Side-chain replacements in a nanobody modelled against a ferritin-like protein

The target was a ferritin-like domain-containing protein from Nocardioidaceae.

Target sequence: MTPLQALQRTLAGEHAAVYVYGVLGGRVSLSREPELAGLLSTAYVVHRGRRDQLTAMVRAKGGDPVAAEVSYELPNAATTQAQLRSAALVTERRCSATYADMAGSTSRADRRWAVDALTDTAVRELGFGGRPDAYPGVAEL

Starting nanobody, numbered sequentially along its chain: QVQLVESGGGLVQAGGSLRLSCAASGFTVSDVVMYWYRQAPGKEREWVAAINAVFGRIEYADSVKGRFTISRDNAKNTVYLQMNSLKPEDTAVYYCYVALYRKYWGQGTQVTVSA

The predicted pose of the binder on its target:
């Protein structure tokens, strides 16, 4: 896989993530699930930012950035709050695999970008894993 | 450092209005869900309103719908709660709240509605 092909595949993955988080964010109960609502909002903003960064990176290599599809299949029915959390976790796991592949197919700044994204998504997976204490630093003295 | 500072509380007669402010620092209010809660003496803290700027969503507790309005000012990184047609049962300490990697509460502002 060439570096440009790796960037394009990663960009395609971000398009899917942005779509999925848009649906999840529209369905989460703000009153019953304030923590999940916050996690979904943060994830949406992060993936939009990554989409924009990858678009610029593709263009910098002389490529034409791949367009988003009209719609994407959700990881599950996304009708219950537990399903929203599970769909977010699956989305992050899919992104993690894509970032790992990109890191293996790129070098220098592009590889650094992929490694940073991989690290960030690993932390986010813990948050969606349904463990309130999953984040570092929650052990208070 | 995440900080939330509420202001604008006070004593008001029934039927009156107050506007609460929540000045936030350490994060951007338009990137998260911001909440107002309240706690009356001897009662549990209850949700009042939420604003999610990311997805364009605003929600209210049934007891305040049509009377209270949540809004934000991105330039000031501040969330507001406009409270109209106030009732004695609205008497409470009002708290601004955000859930990030931890739960953050402001210190609260007292609202007292006299009959």
């Amino acid at each position: 896989m060439t570096p440009l092909q790796a960037l394009q595949r990663t960009l395609a993955g971000e398009h899917a993530a942005v779509y999925v988080y848009g649906v999840l964010g529209g369905r989460v109960s703000l009153s019953r699930e304030p923590e999940l609502a916050g996690l979904l909002s943060t994830a949406y903003v992060v993936h939009r930012g990554r989409r924009d960064q990858l678009t610029a990176m593709v263009r910098a290599k002389g490529g034409d950035p791949v367009a988003a599809e009209v719609s994407y299949e959700l990881p599950n029915a996304a009708t219950t709050q537990a399903q929203l959390r599970s769909a977010a976790l699956v989305t992050e796991r899919r992104c993690s695999a894509t970032y790992a592949d990109m890191a293996g197919s790129t070098s220098r700044a592009d590889r650094r970008w992929a490694v940073d994204a991989l690290t960030d998504t690993a932390v986010r997976e813990l948050g969606f894993g349904g463990r309130p204490d999953a984040y570092p630093g929650v052990a208070e003295l | 450092q995440v900080q939330l500072v509420e202001s604008g509380g006070g004593l008001v007669q029934a039927g009156g209005s107050l506007r609460l402010s929540c000045a936030a620092s350490g994060f951007t209010v338009s990137d998260v869900v911001m909440y107002w809660y309240r706690q009356a003496p001897g009662k549990e803290r209850e949700w009042v309103a939420a604003i999610n700027a990311v997805f364009g969503r605003i929600e209210y507790a049934d007891s305040v719908k049509g009377r209270f309005t949540i809004s934000r000012d991105n330039a000031k990184n501040t969330v507001y709660l406009q409270m109209n047609s106030l009732k004695p049962e609205d008497t409470a300490v009002y708290y601004c709240y955000v859930a990030l990697y931890r739960k953050y509460w402001g210190q609260g502002t007292q609202v007292t509605v006299s009959a």

All structures and outcomes described here came from computational prediction of the complex and its interface, and none was measured.

The first design, Y101->L in the nanobody's CDR3, was computed to be neutral. The tyrosine had only grazed target V138, and the leucine grazed target L39 instead, so neither seemed to contribute much. Nanobody K103 also lost its contact and salt bridge with target E35, at no evident cost. The starting sequence remained the current lead.

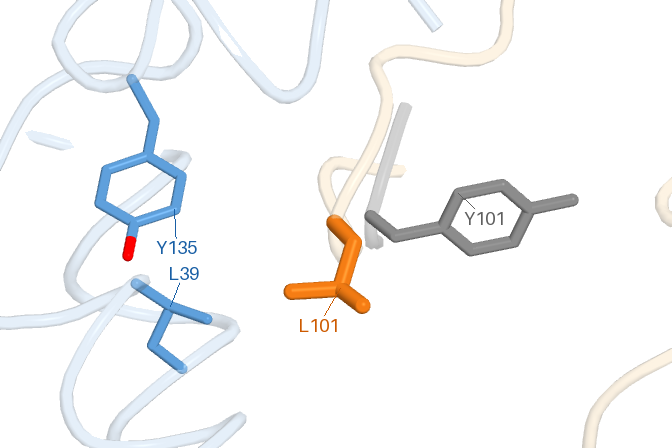
Y101->L near target L39 and Y135, with the old side chain in gray, the new one in orange and target residues in blue. These views use one predicted model apiece and draw its polar contacts as dashes; the text follows the consensus of the predictions, so the two can differ.

K103->R, also in CDR3, made no appreciable computed difference. The lysine had formed a salt bridge with E35 on a target helix, whereas the arginine kept the positive charge but hardly reached that glutamate. This suggested that little depended on the bridge. The lysine stayed.

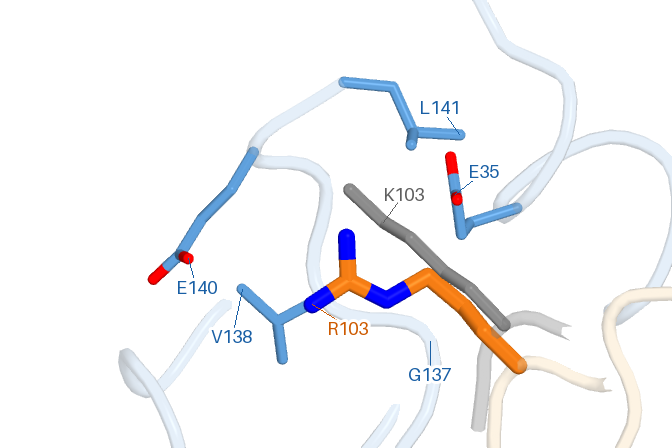
K103->R with target E35, V138 and E140.

The CDR2 replacement R57->T was computed to be strongly unfavorable. The arginine had hydrogen-bonded to the backbone of target G25 and V28, where a helix gives way to a loop, and rested against G26 and L30. Arginine's long side chain ends in hydrogen-bond donors well suited to exposed backbone carbonyls. Threonine, probably too short for that job, only brushed L30. Nanobody E59 gained hydrogen bonds to target L30 and S31, but these did not compensate, and the replacement was dropped.

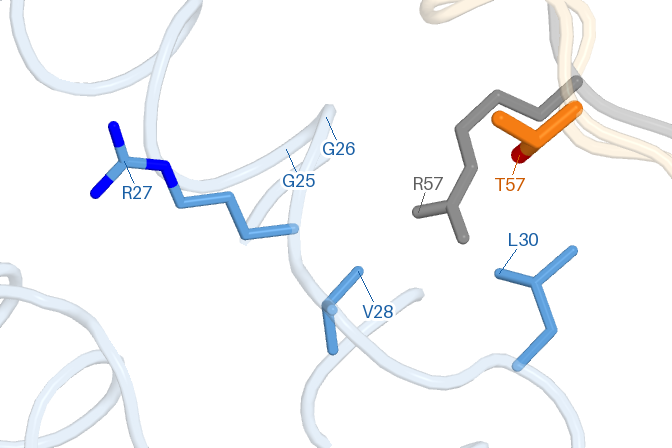
R57->T with target G25, G26, V28 and L30.

Pairing R57->T with R102->Y in CDR3 was also computed to be highly unfavorable. The same backbone bonds disappeared, E59 made the same new ones, and nanobody K103 let go of target E35. Neither residue at position 102 touched the target steadily. Since R57->T alone had been so costly, it was the likely cause, and neither replacement was kept.

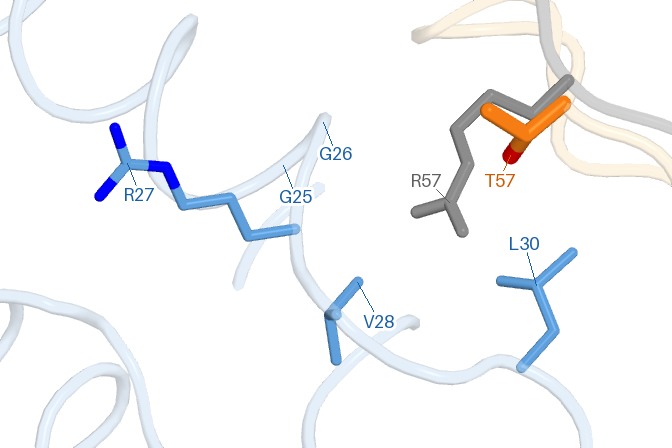
R57->T with target residues G25 through V28 and L30.

For F55->S in CDR2, the computed effect was strongly unfavorable. The phenylalanine had lain against target Y21, G22, G25, S41 and Y44. Glycines leave room on a helix surface for a flat ring, and nearby tyrosines offer it aromatic partners. Serine made no lasting contact, and nanobody N52 and V54 lost their interactions with target S41, while the K103 salt bridge also went. In this sequence, the ring appeared to help seat its neighbors, and it was retained.

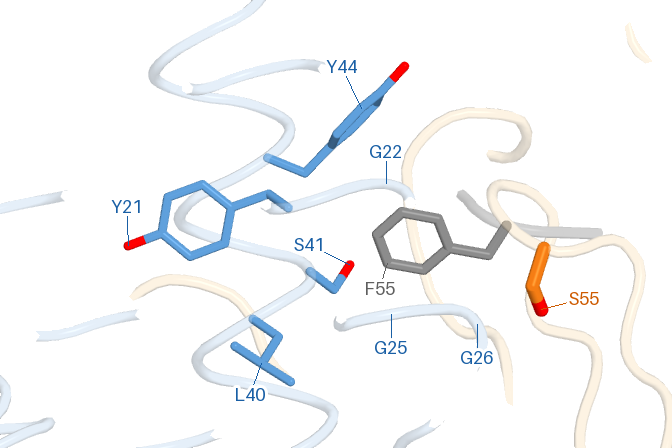
F55->S with target Y21, G22, G25, S41 and Y44.

The next design combined V32->A in CDR1 with N52->D in CDR2 and was computed to be favorable. The valine had lightly touched target S41, and the alanine had no steady contact. The aspartate stayed against target L30 but lacked the asparagine's hydrogen bond to S41. These contacts did not explain the gain, and neither replacement could be credited alone. Both were carried forward in what became the current lead.

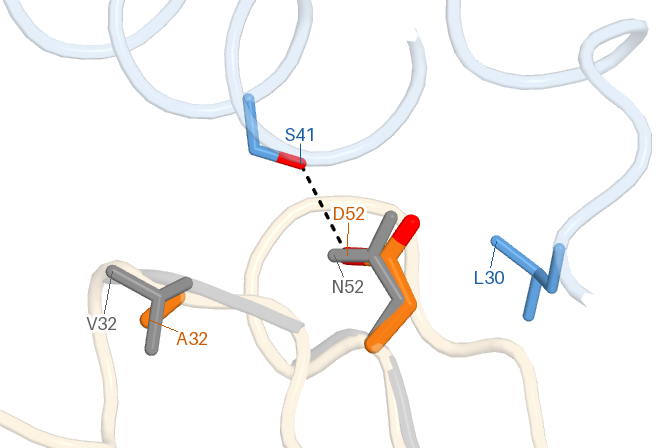
N52->D and V32->A with target L30 and S41.

On that background, R57->N was computed to be unfavorable. Asparagine can donate hydrogen bonds, but it only skimmed target G25, G26 and L30, and the backbone bonds were lost again. Nanobody Y35 also stopped resting against L30. New bonds from nanobody E59 and a salt bridge between nanobody D31 and target R48 did not offset the losses. As with threonine, polarity without reach seemed insufficient, so R57 stayed.

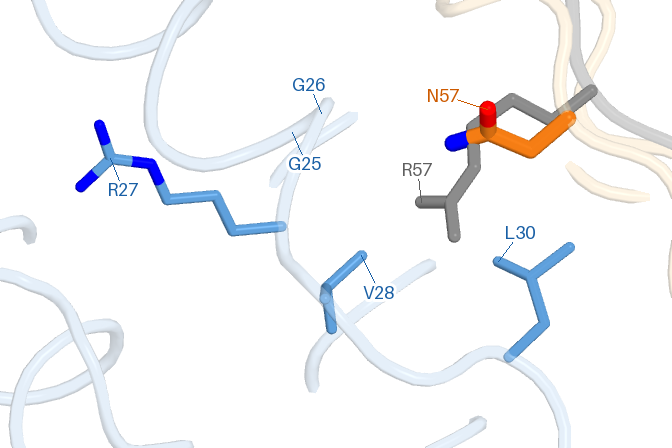
R57->N with target G25, G26, V28 and L30.

Y35->W in CDR1 together with Y101->W in CDR3 was computed to be neutral. W35 preserved the tyrosine's hydrogen bond to the target L30 backbone, and its larger ring covered P34 and A37 instead of L30 and P34. W101 gave up the tyrosine's contact with target V123. Elsewhere, nanobody V33 left target A37 and the D31 bridge to target R48 appeared. Gains and losses may have balanced, and the current lead was unchanged.

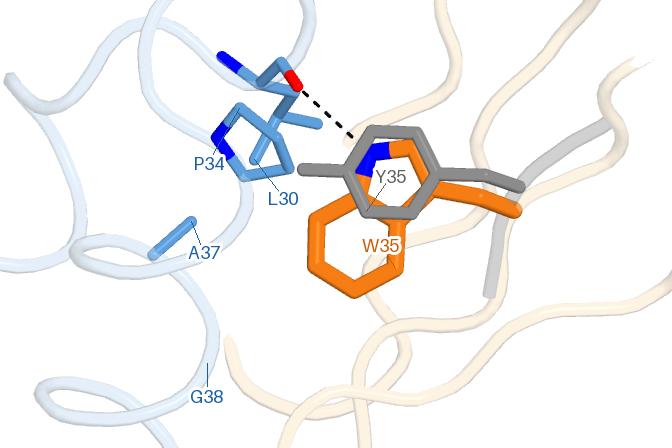
Y35->W with target L30, P34 and A37.

D31->Y in CDR1 left the computed outcome about the same. Both the aspartate and the tyrosine leaned against V45 on a target helix. The much larger ring found no additional partner, which may be why it brought no benefit, and it was not adopted.

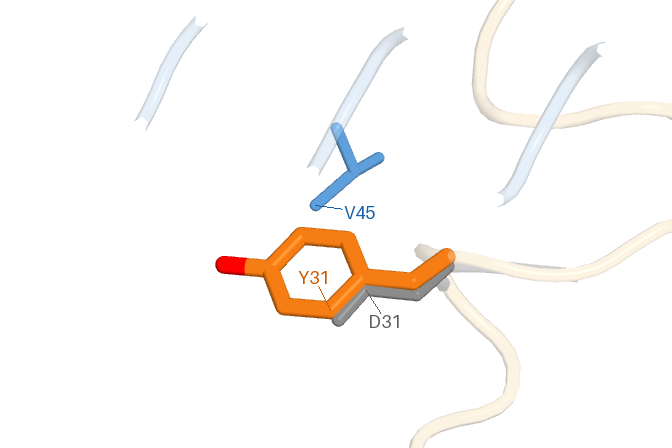
D31->Y beside target V45.

D31->S was likewise computed to be neutral. The small serine made only glancing contact with target V45. With charged, aromatic and small polar residues all faring alike, position 31 looked tolerant. The aspartate remained.

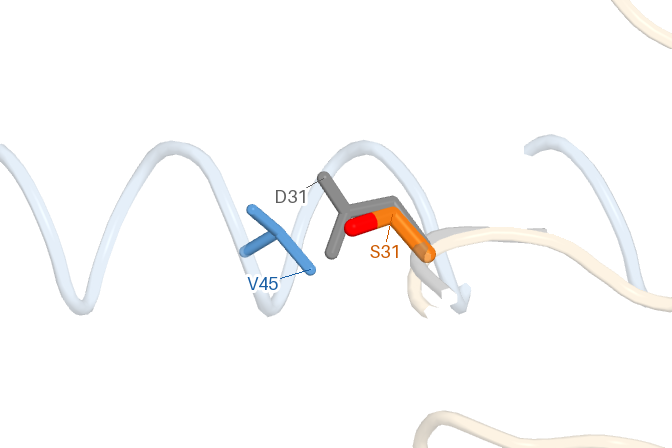
D31->S beside target V45.

Two CDR1 replacements, D31->G and V33->S, were together computed to be strongly unfavorable. The glycine just brushed target S41 and V45, while S33 traded the valine's nonpolar contact with target A37 for a hydrogen bond to S41. Burying a hydroxyl in place of a valine can be costly, and glycine can loosen a loop. The tolerance at position 31 cast some suspicion on V33->S, but neither replacement was tested alone. Both were discarded.

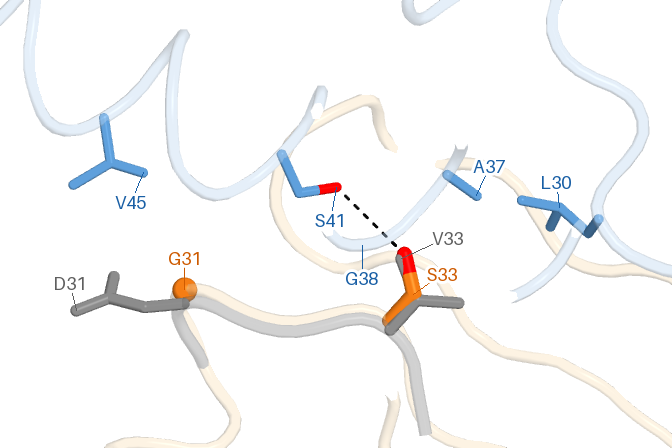
V33->S and D31->G with target A37, S41 and V45.

V54->F in CDR2 with R102->I in CDR3 proved highly unfavorable in the computation. The valine had fitted against target S41, Y44 and V45. The phenylalanine left V45 and extended to G25 and L40, while its nanobody neighbor F55 lost contact with target Y21, G25 and S41. Position 102 again had no steady contact. Two rings competing for one patch was a plausible explanation, although the pairing prevented proof. The current lead stood.

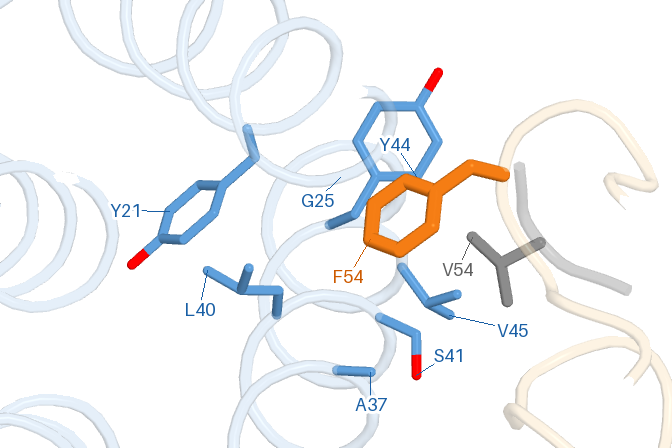
V54->F with target G25, L40, S41, Y44 and V45.

F55->S, this time with L100->T in CDR3, was computed to be neutral. The serine gave up the ring's broad contact and merely grazed target G25 and G26, and nanobody V54 slipped off target S41 and V45. T100 faintly touched target L39 and T42, where leucine had faintly touched L39. Nanobody D31 gained a backbone hydrogen bond to target S41 and the bridge to R48. These may have compensated, but the contacts did not clearly explain the contrast with F55->S alone. The ring's value apparently depended on the surrounding sequence. Neither replacement was carried forward.

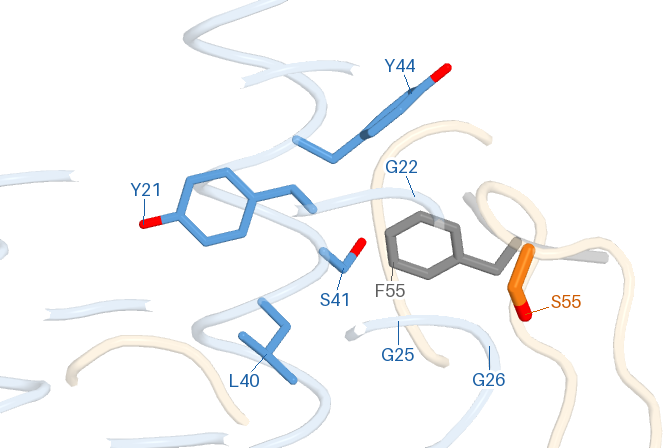
F55->S with target Y21, G22, G25, G26, S41 and Y44.

Made on the current lead, K103->R was again computed to be neutral. This time the arginine reproduced the lysine's contact and salt bridge with target E35. The replacement had thus been neutral both with and without the bridge, supporting a minor role for it. K103 was kept.

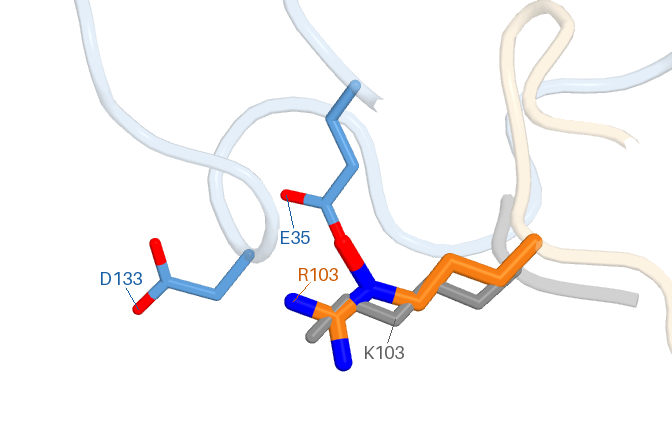
K103->R with target E35 and D133.

The CDR3 replacement A99->V was computed to be favorable. Alanine had contacted only target E35, whereas valine also reached G38 and L39 on the same helix. Its branched, nonpolar side chain probably filled space over the glycine and against the leucine. The surroundings adjusted too: nanobody Y35 moved its hydrogen bond from the backbone of target L30 to that of P34, framework W47 bonded to the L30 backbone, and D31 bridged to target R48. Contacts of nanobody V33 with target A37 and of R57 with target G26 were lost. The replacement was kept.

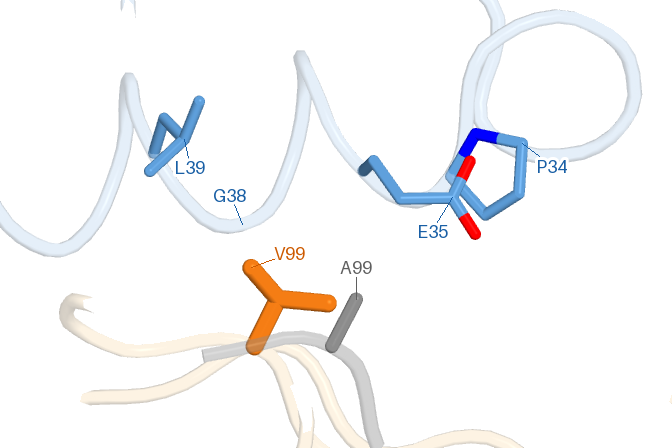
A99->V with target P34, E35, G38 and L39.

That design, carrying V32->A, N52->D and A99->V, was the best overall. It was computed to be far more favorable than the start, and its interface was predicted with confidence.

Final nanobody: QVQLVESGGGLVQAGGSLRLSCAASGFTVSDAVMYWYRQAPGKEREWVAAIDAVFGRIEYADSVKGRFTISRDNAKNTVYLQMNSLKPEDTAVYYCYVVLYRKYWGQGTQVTVSA

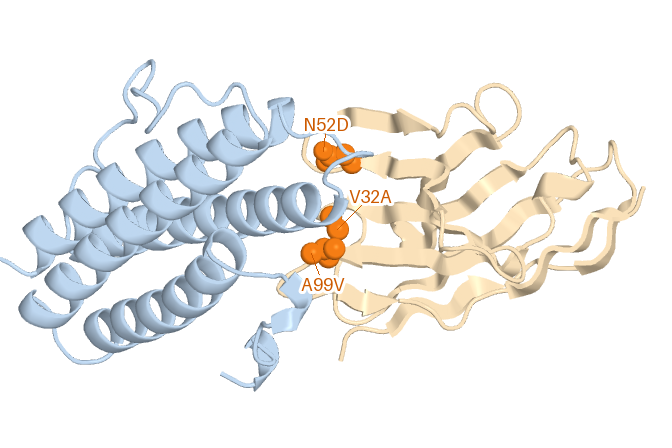
The whole final complex, with the target in pale blue, the nanobody in pale orange and the side chains that differ from the start as orange spheres.

Against this target, the predictions favored a long hydrogen-bond donor at nanobody position 57, where arginine reached the backbone of target G25 and V28. They favored valine over alanine at 99, against target G38 and L39, and A32 with D52 as a pair. Valine at 54 beside phenylalanine at 55 suited the target surface around G25, S41 and Y44, although the ring was dispensable in one setting. In the final model, nanobody Y35, W47, A50, D52 and E59 surrounded target L30, Y97 hydrogen-bonded to target E35, and Y101 bonded to target D120 and R124, but these contacts were not shown to be essential.

The predictions argued most consistently against short polar residues at nanobody position 57. They also cautioned against serine at 55 on its own and, from paired replacements only, against a bulky ring at 54 or glycine at 31 with serine at 33. Aspartate, tyrosine or serine served equally at 31, as did lysine or arginine at 103. Extra hydrogen bonds and salt bridges appeared in unfavorable designs too, so what the predictions favored was keeping the backbone bonds of R57 and filling nonpolar space without crowding a neighbor.